Substitutions in a minibinder against CspB

The target is the bacterial cold shock-like protein CspB: MQGPTEITFKDVTKTPELEDLINGKIAKLEKICPQMISCRVMVECPQKHPDTGNPHRVRIDVTVPPSQEIVAKQSASEGDMHTPLETVINNTFKAAEKQLKKLSEKEKGQVKIHPEQQVMGIVTKIFADEDYGFIRTVDTGDDVYFHKNSVLHDDYDRLNVGTGVRFVVHMGEKGPQASSVEIEYQPKPGNIA

The starting binder is: SPEIKLSKKQVKRLREILLEVYKKYSKKDWKEMIKDLQERVKENPRMASMFRVGISVLKELLQ

In silico complex, binder last:
């Protein structure tokens, strides 16, 4: 995952068991979609009417390159206010997983990225031991961070300083961040160390 | 699809970047890179503007 995860509890007692469950589910989403930028989970359970049950609500917002957002929402069924919170969480994550798998299958099916959403740059730094690097944009001259998981076709290990790339820029918490990095030109150097 | 056109400012910036990063390669590498870029202009006309800037930079380095 390229960016932060966030778990918010509103009117729900936070427990280690609940956090472990949610963090485990987030890790599974990350295995399905390693290029995801961020994942936000909100868990709500307003307990106002014991006779009607506990209407749990779970929302998951995942940002995925190129600038797509998926939203999975589940609440206790309209007629079933007794659905346990763990069940609502599991169902919401199953819905998010299904949406992410559908996006991943489109990418493998050669879904084209629109060229006007991409910018061009040159790889200026690679930190292979830490799985990241920097691209300098042709449009602005800015240095843009990218993680290994942002590089399409598992091509991170093929990158060299001087490689020409196309990518999408997102604003992250630490500044601009590249996603959907695709090699357009790879130099054939004899002696890049 | 049509060739991606670079503005004068983008060309200038691209040249500056490529001069910085291509200097770390050898003269033998520069000659091989020119040949490869010349073929890529034919194979990927959409990106030809970027490849031509690269060729120009490498020829300048060989002088």

All structures and effects described here come from computational prediction, not measurement, and real binding may differ.

Is S26V/E32K/M33F predicted to leave binding unchanged? No, it goes down sharply. In the binder's second helix, F33 keeps methionine's contact with target P187 and adds target N191, while K32 gives up a faint contact with target K188. Binder V26 settles against target N191 and I192, but its neighbor Y25 loses a hydrogen bond to the backbone of target V161. That loss may matter, though no single substitution can be blamed. The starting binder remains the current lead.

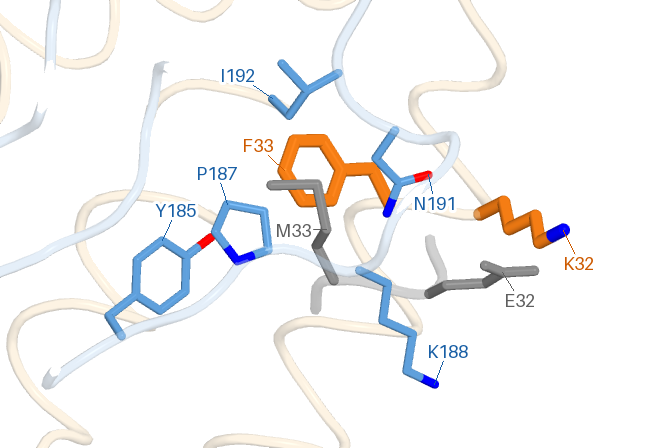
M33F and E32K near target Y185, P187, K188 and N191, with old side chains gray, new ones orange and target residues blue. These views use one predicted model apiece and draw its polar contacts as dashes; some don't hold up in repeat predictions, and the text doesn't count them.

Does the R13Q/I17Y/D36W design gain or lose affinity? It loses a great deal of predicted affinity. In the current lead, binder R13 hydrogen bonds to the backbone of target V138 and D139, and binder I17 rests on target I122 and R136. Tyrosine may be too bulky there, but the new design cannot be placed reliably on the target, so the cause stays open.

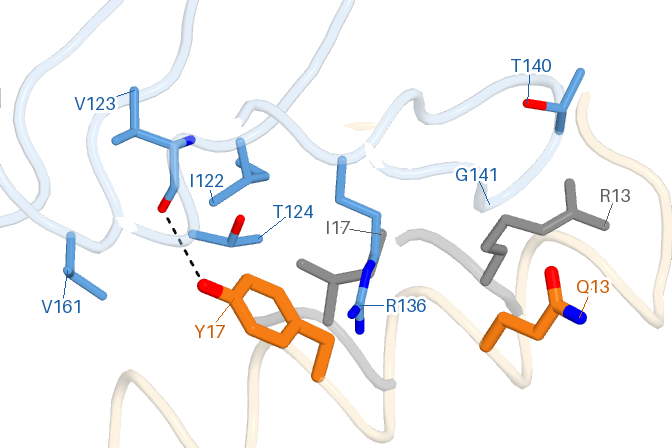
I17Y and R13Q beside target I122, R136, T140 and G141.

Is R13S/Y25V expected to increase affinity? No, a large decrease is expected. Binder S13 still bonds to the backbone of target V138 but lacks arginine's other contacts with that loop. Binder V25 still touches target I192, yet has no hydroxyl to offer the backbone of target V161. Shortening both side chains plausibly loosens two separate anchors.

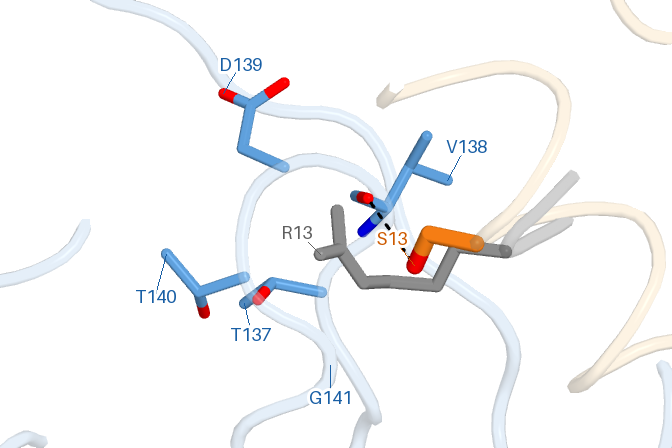
R13S beside target residues T137 through G141.

Which tag fits K5P: better, worse or tie? The prediction is a tie. Neither lysine nor proline at this binder loop position makes a lasting contact with the target, which probably explains the indifference. The substitution is not carried forward.

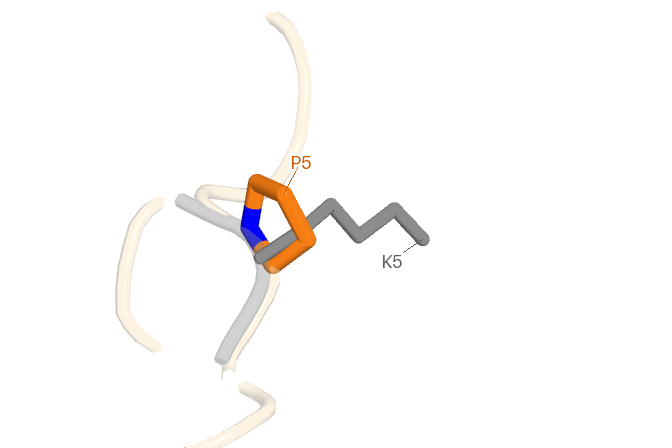
K5P, with no target residue near enough to draw.

What is the call on D29W: keep, cut or indifferent? Indifferent; modelled binding is flat. Binder D29 only grazes target G190 and N191, whereas tryptophan hydrogen bonds to the backbone of target K188. Contacts with target G162 and G164 disappear elsewhere, perhaps offsetting the new bond, and the current lead stays.

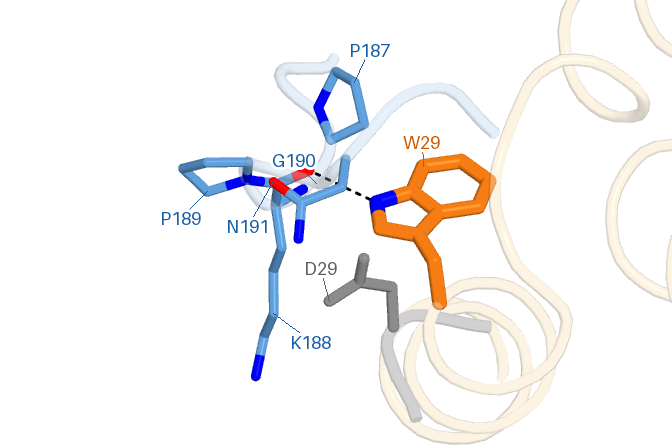
D29W beside target residues P187 through N191.

Does M47K leave predicted binding unchanged? Yes, essentially unchanged. This binder loop methionine lies against target M120 and E184. Lysine lets go of M120 and forms a salt bridge with E184, apparently an even trade of nonpolar contact for charge pairing. The current lead keeps methionine.

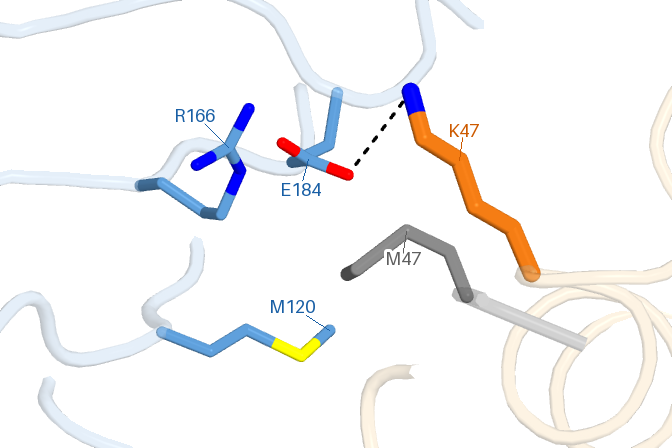
M47K with target M120, R166 and E184.

Does the M47V design gain or lose affinity? Neither; computed affinity is about the same, and valine is not adopted. The shorter side chain touches target E184 but not M120, which binder I4 now contacts. Together with the lysine result, this suggests that binder position 47 is fairly tolerant.

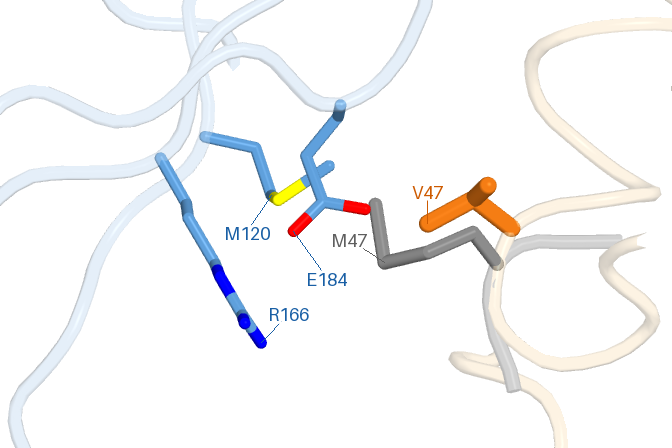
M47V with target M120, R166 and E184.

Is R13K/F51I expected to increase affinity? No, little change is expected. Binder K13 stays against target T140 and G141 without arginine's backbone hydrogen bonds, and I51 in the third helix preserves the contact with target Y185. Those bonds seem dispensable here, though a new one from binder N44 to the backbone of target E184 may compensate. The starting binder is still the current lead.

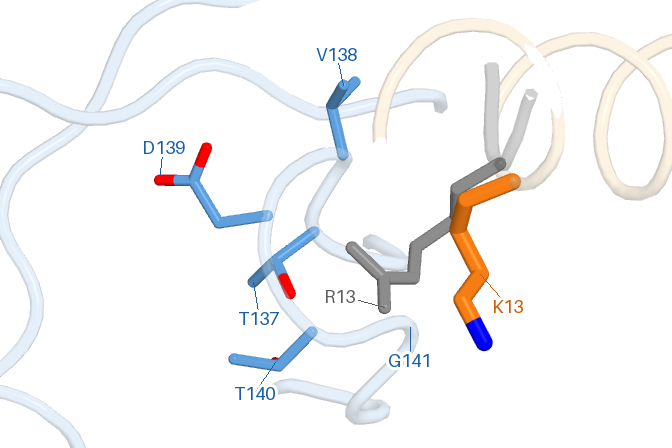
R13K beside target residues T137 through G141.

Is E32Q better, worse or a tie? Better, by prediction. Binder E32, in the second helix, only brushes target K188, and glutamine has no stable partner, so local contacts do not explain the gain. It may be indirect: binder R40 leaves target Y185 to form a salt bridge and a backbone hydrogen bond with target E184, while binder M33 gains contact with Y185. The E32Q design becomes the current lead.

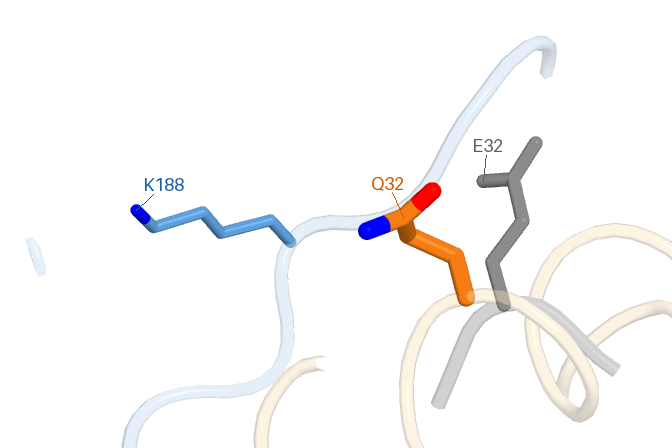
E32Q near target K188.

Keep, cut or indifferent for L14P/L37F? Cut; predicted binding worsens greatly. Binder L14 sits in the first helix against the nonpolar target pair I122 and V138. Proline loses I122, the binder shifts, and its Q10 and N-terminal helix neighbor R13 lose hydrogen bonds to target D139 and V138, respectively. Binder F37 still meets target Y185. Proline's tendency to disrupt helices makes it the likelier culprit, although it is not tested alone.

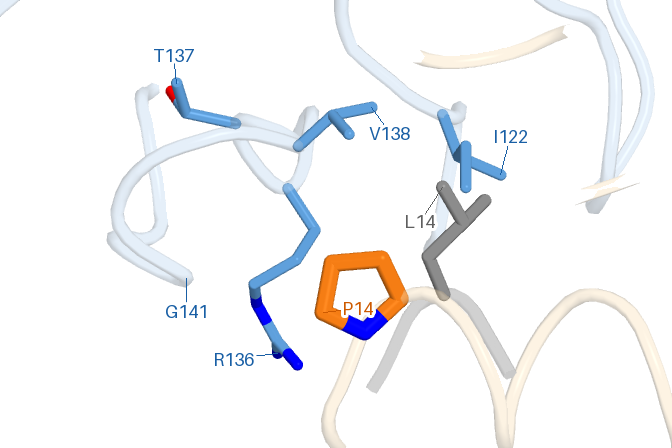
L14P near target I122, R136 and V138, with the old binder laid onto the new pose.

Does L14Q/D36S/F51L leave binding unchanged? No, modelled binding goes down, and the design is set aside. Binder Q14 gains a hydrogen bond to target Y185 but loses target I122. Binder S36 remains peripheral, and L51 keeps target Y185 while dropping E184. The salt bridge from binder R40 also goes. A polar residue may suit leucine's nonpolar site poorly, but the three effects cannot be separated.

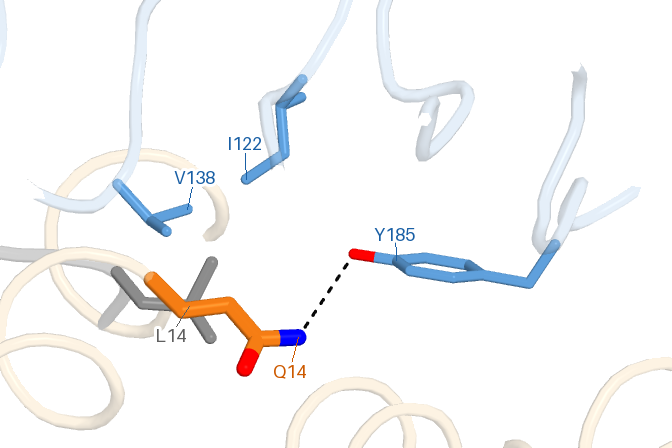
L14Q with target I122, V138 and Y185.

Does the M33Q design gain or lose affinity? It is predicted to lose heavily. Binder Q33 touches target Y185 and P187 as methionine does, and even adds hydrogen bonds to Y185 and the backbone of target Q186. However, binder R40 loses its salt bridge with target E184. An amide must shed water to lie against these rings, and the new bonds may not repay that cost. Methionine stays.

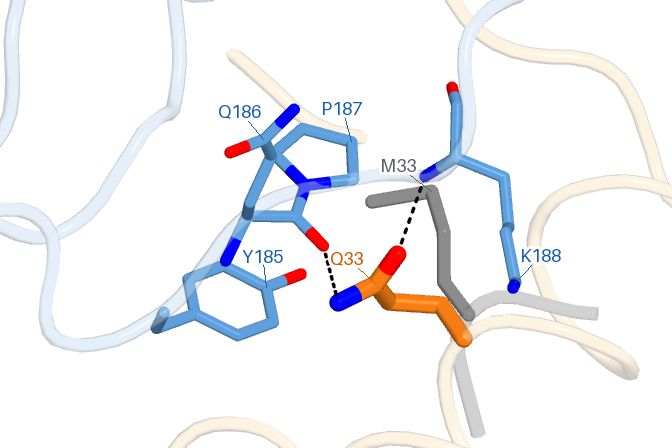
M33Q beside target Y185, Q186, P187 and K188.

Is L14I/N44H expected to increase affinity? No, a steep decrease is expected. Isoleucine is as nonpolar as leucine but branches closer to the backbone, and binder I14 holds target V138 while missing I122. In the binder's loop, H44 loses asparagine's hydrogen bond to target E184. Either loss could be responsible, and neither substitution is kept.

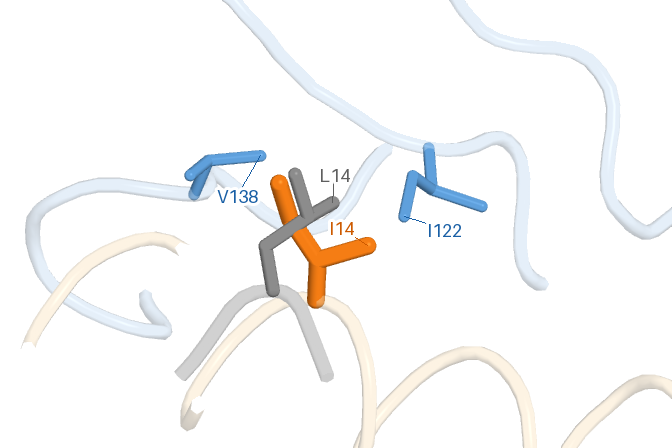
L14I with target I122 and V138.

Which tag fits Y22F/D29G/L37R: better, worse or tie? Worse, by a wide predicted margin. In the current lead, binder L37 leans on target Y185, while binder Y22 and D29 make only glancing contacts. Arginine puts charge at a nonpolar contact and glycine can weaken a helix, but with no dependable model of the new complex these remain guesses. The E32Q design is still the current lead.

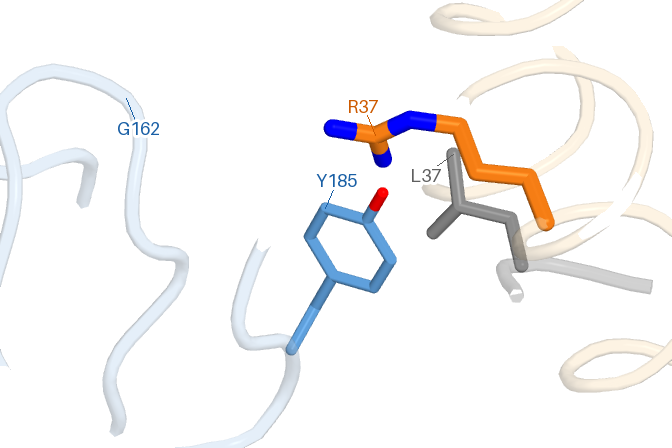
L37R with target G162 and Y185.

What is the call on L19R/G54L: keep, cut or indifferent? Keep; computed binding improves. Binder position 19 has no persistent target contact before or after. In the third helix, leucine replaces a glycine that makes none and reaches target Y185, as binder F51 leaves that ring. Nonpolar packing from L54 is a plausible source of the gain, though R19 could act indirectly. Both join E32Q in the current lead.

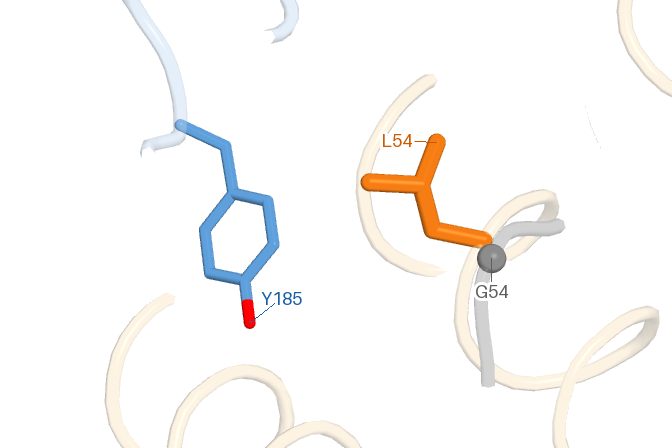
G54L beside target Y185.

Is V21M predicted to leave binding unchanged? No, it drops sharply. Binder V21, in the first helix, rests on target V161. Methionine keeps that contact and extends to target T124, while binder I4 and R40 lose contact with target P115 and Y185, respectively. These changes do not clearly explain so large a drop; the site may simply prefer a compact side chain. Valine stays.

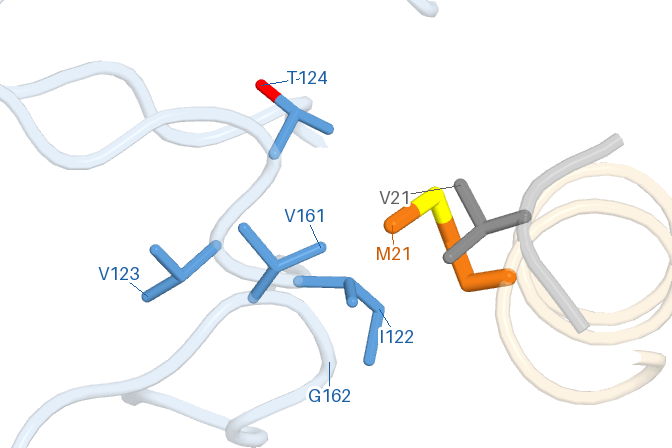
V21M near target I122, T124, V161 and G162.

Does the R13N/R46E/M50F design gain or lose affinity? It gains predicted affinity. Binder R46 holds a positive charge near target R166, and glutamate turns that likely repulsion into a salt bridge. Binder N13 preserves the hydrogen bonds to the backbone of target V138 and D139, and binder F50 covers target M120 and G164 as methionine does. Binder R40 also regains its salt bridge with target E184. The charge reversal is an appealing explanation, but it is not isolated, and all three are carried forward.

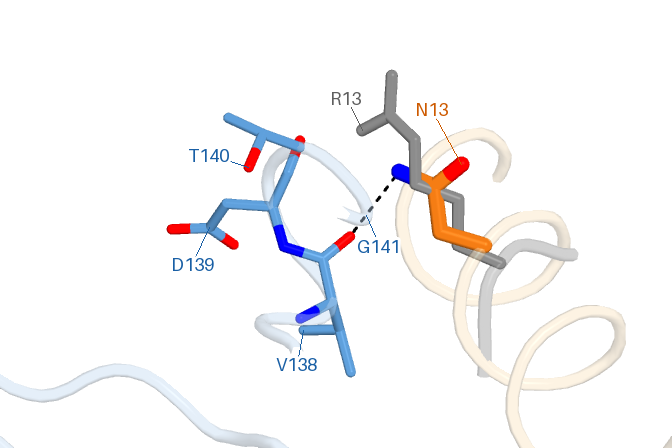
R13N beside target V138, D139, T140 and G141.

The best design overall carries R13N/L19R/E32Q/R46E/M50F/G54L. Its interface is modelled with confidence, and it is predicted to bind far better than the starting binder.

Its sequence is: SPEIKLSKKQVKNLREILREVYKKYSKKDWKQMIKDLQERVKENPEMASFFRVLISVLKELLQ

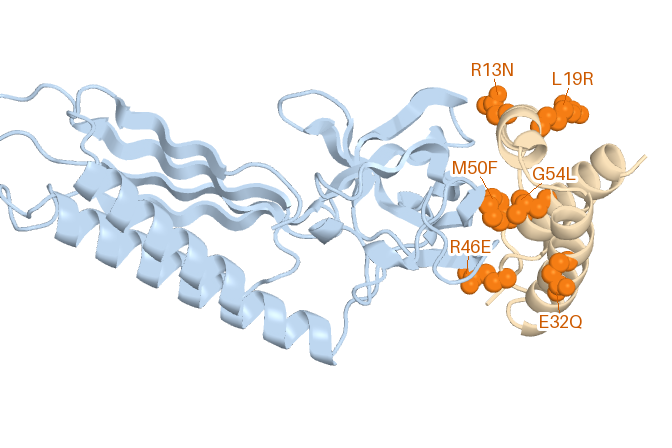
The whole final complex, with the target pale blue, the binder pale orange and side chains that differ from the start as orange spheres.

For this target, the predictions favor a first helix with well-fitted nonpolar side chains: binder L14, I17 and L18 around target I122, and a compact V21 on target V161. Polar groups flank them, with binder Q10 and N13 bonding to the target loop at V138 and D139, binder E20 pairing with target R136, and binder Y22 and Y25 bonding to the backbone of target G162 and V161.

Across the rest of the interface, they favor nonpolar binder residues M33, L37 and L54 around target Y185, and a large nonpolar residue at binder position 50 over target M120. Target charges are best met by complementary partners: binder R40 and N44 for target E184, and an acidic binder residue 46 for target R166.

The predictions argue most directly against methionine at binder position 21 and glutamine at 33. Replacing binder L14, I17, Y25 or L37 also fares badly, though always alongside other substitutions. Extra hydrogen bonds are no guarantee of better predicted binding, especially where they bring a polar group into a nonpolar contact.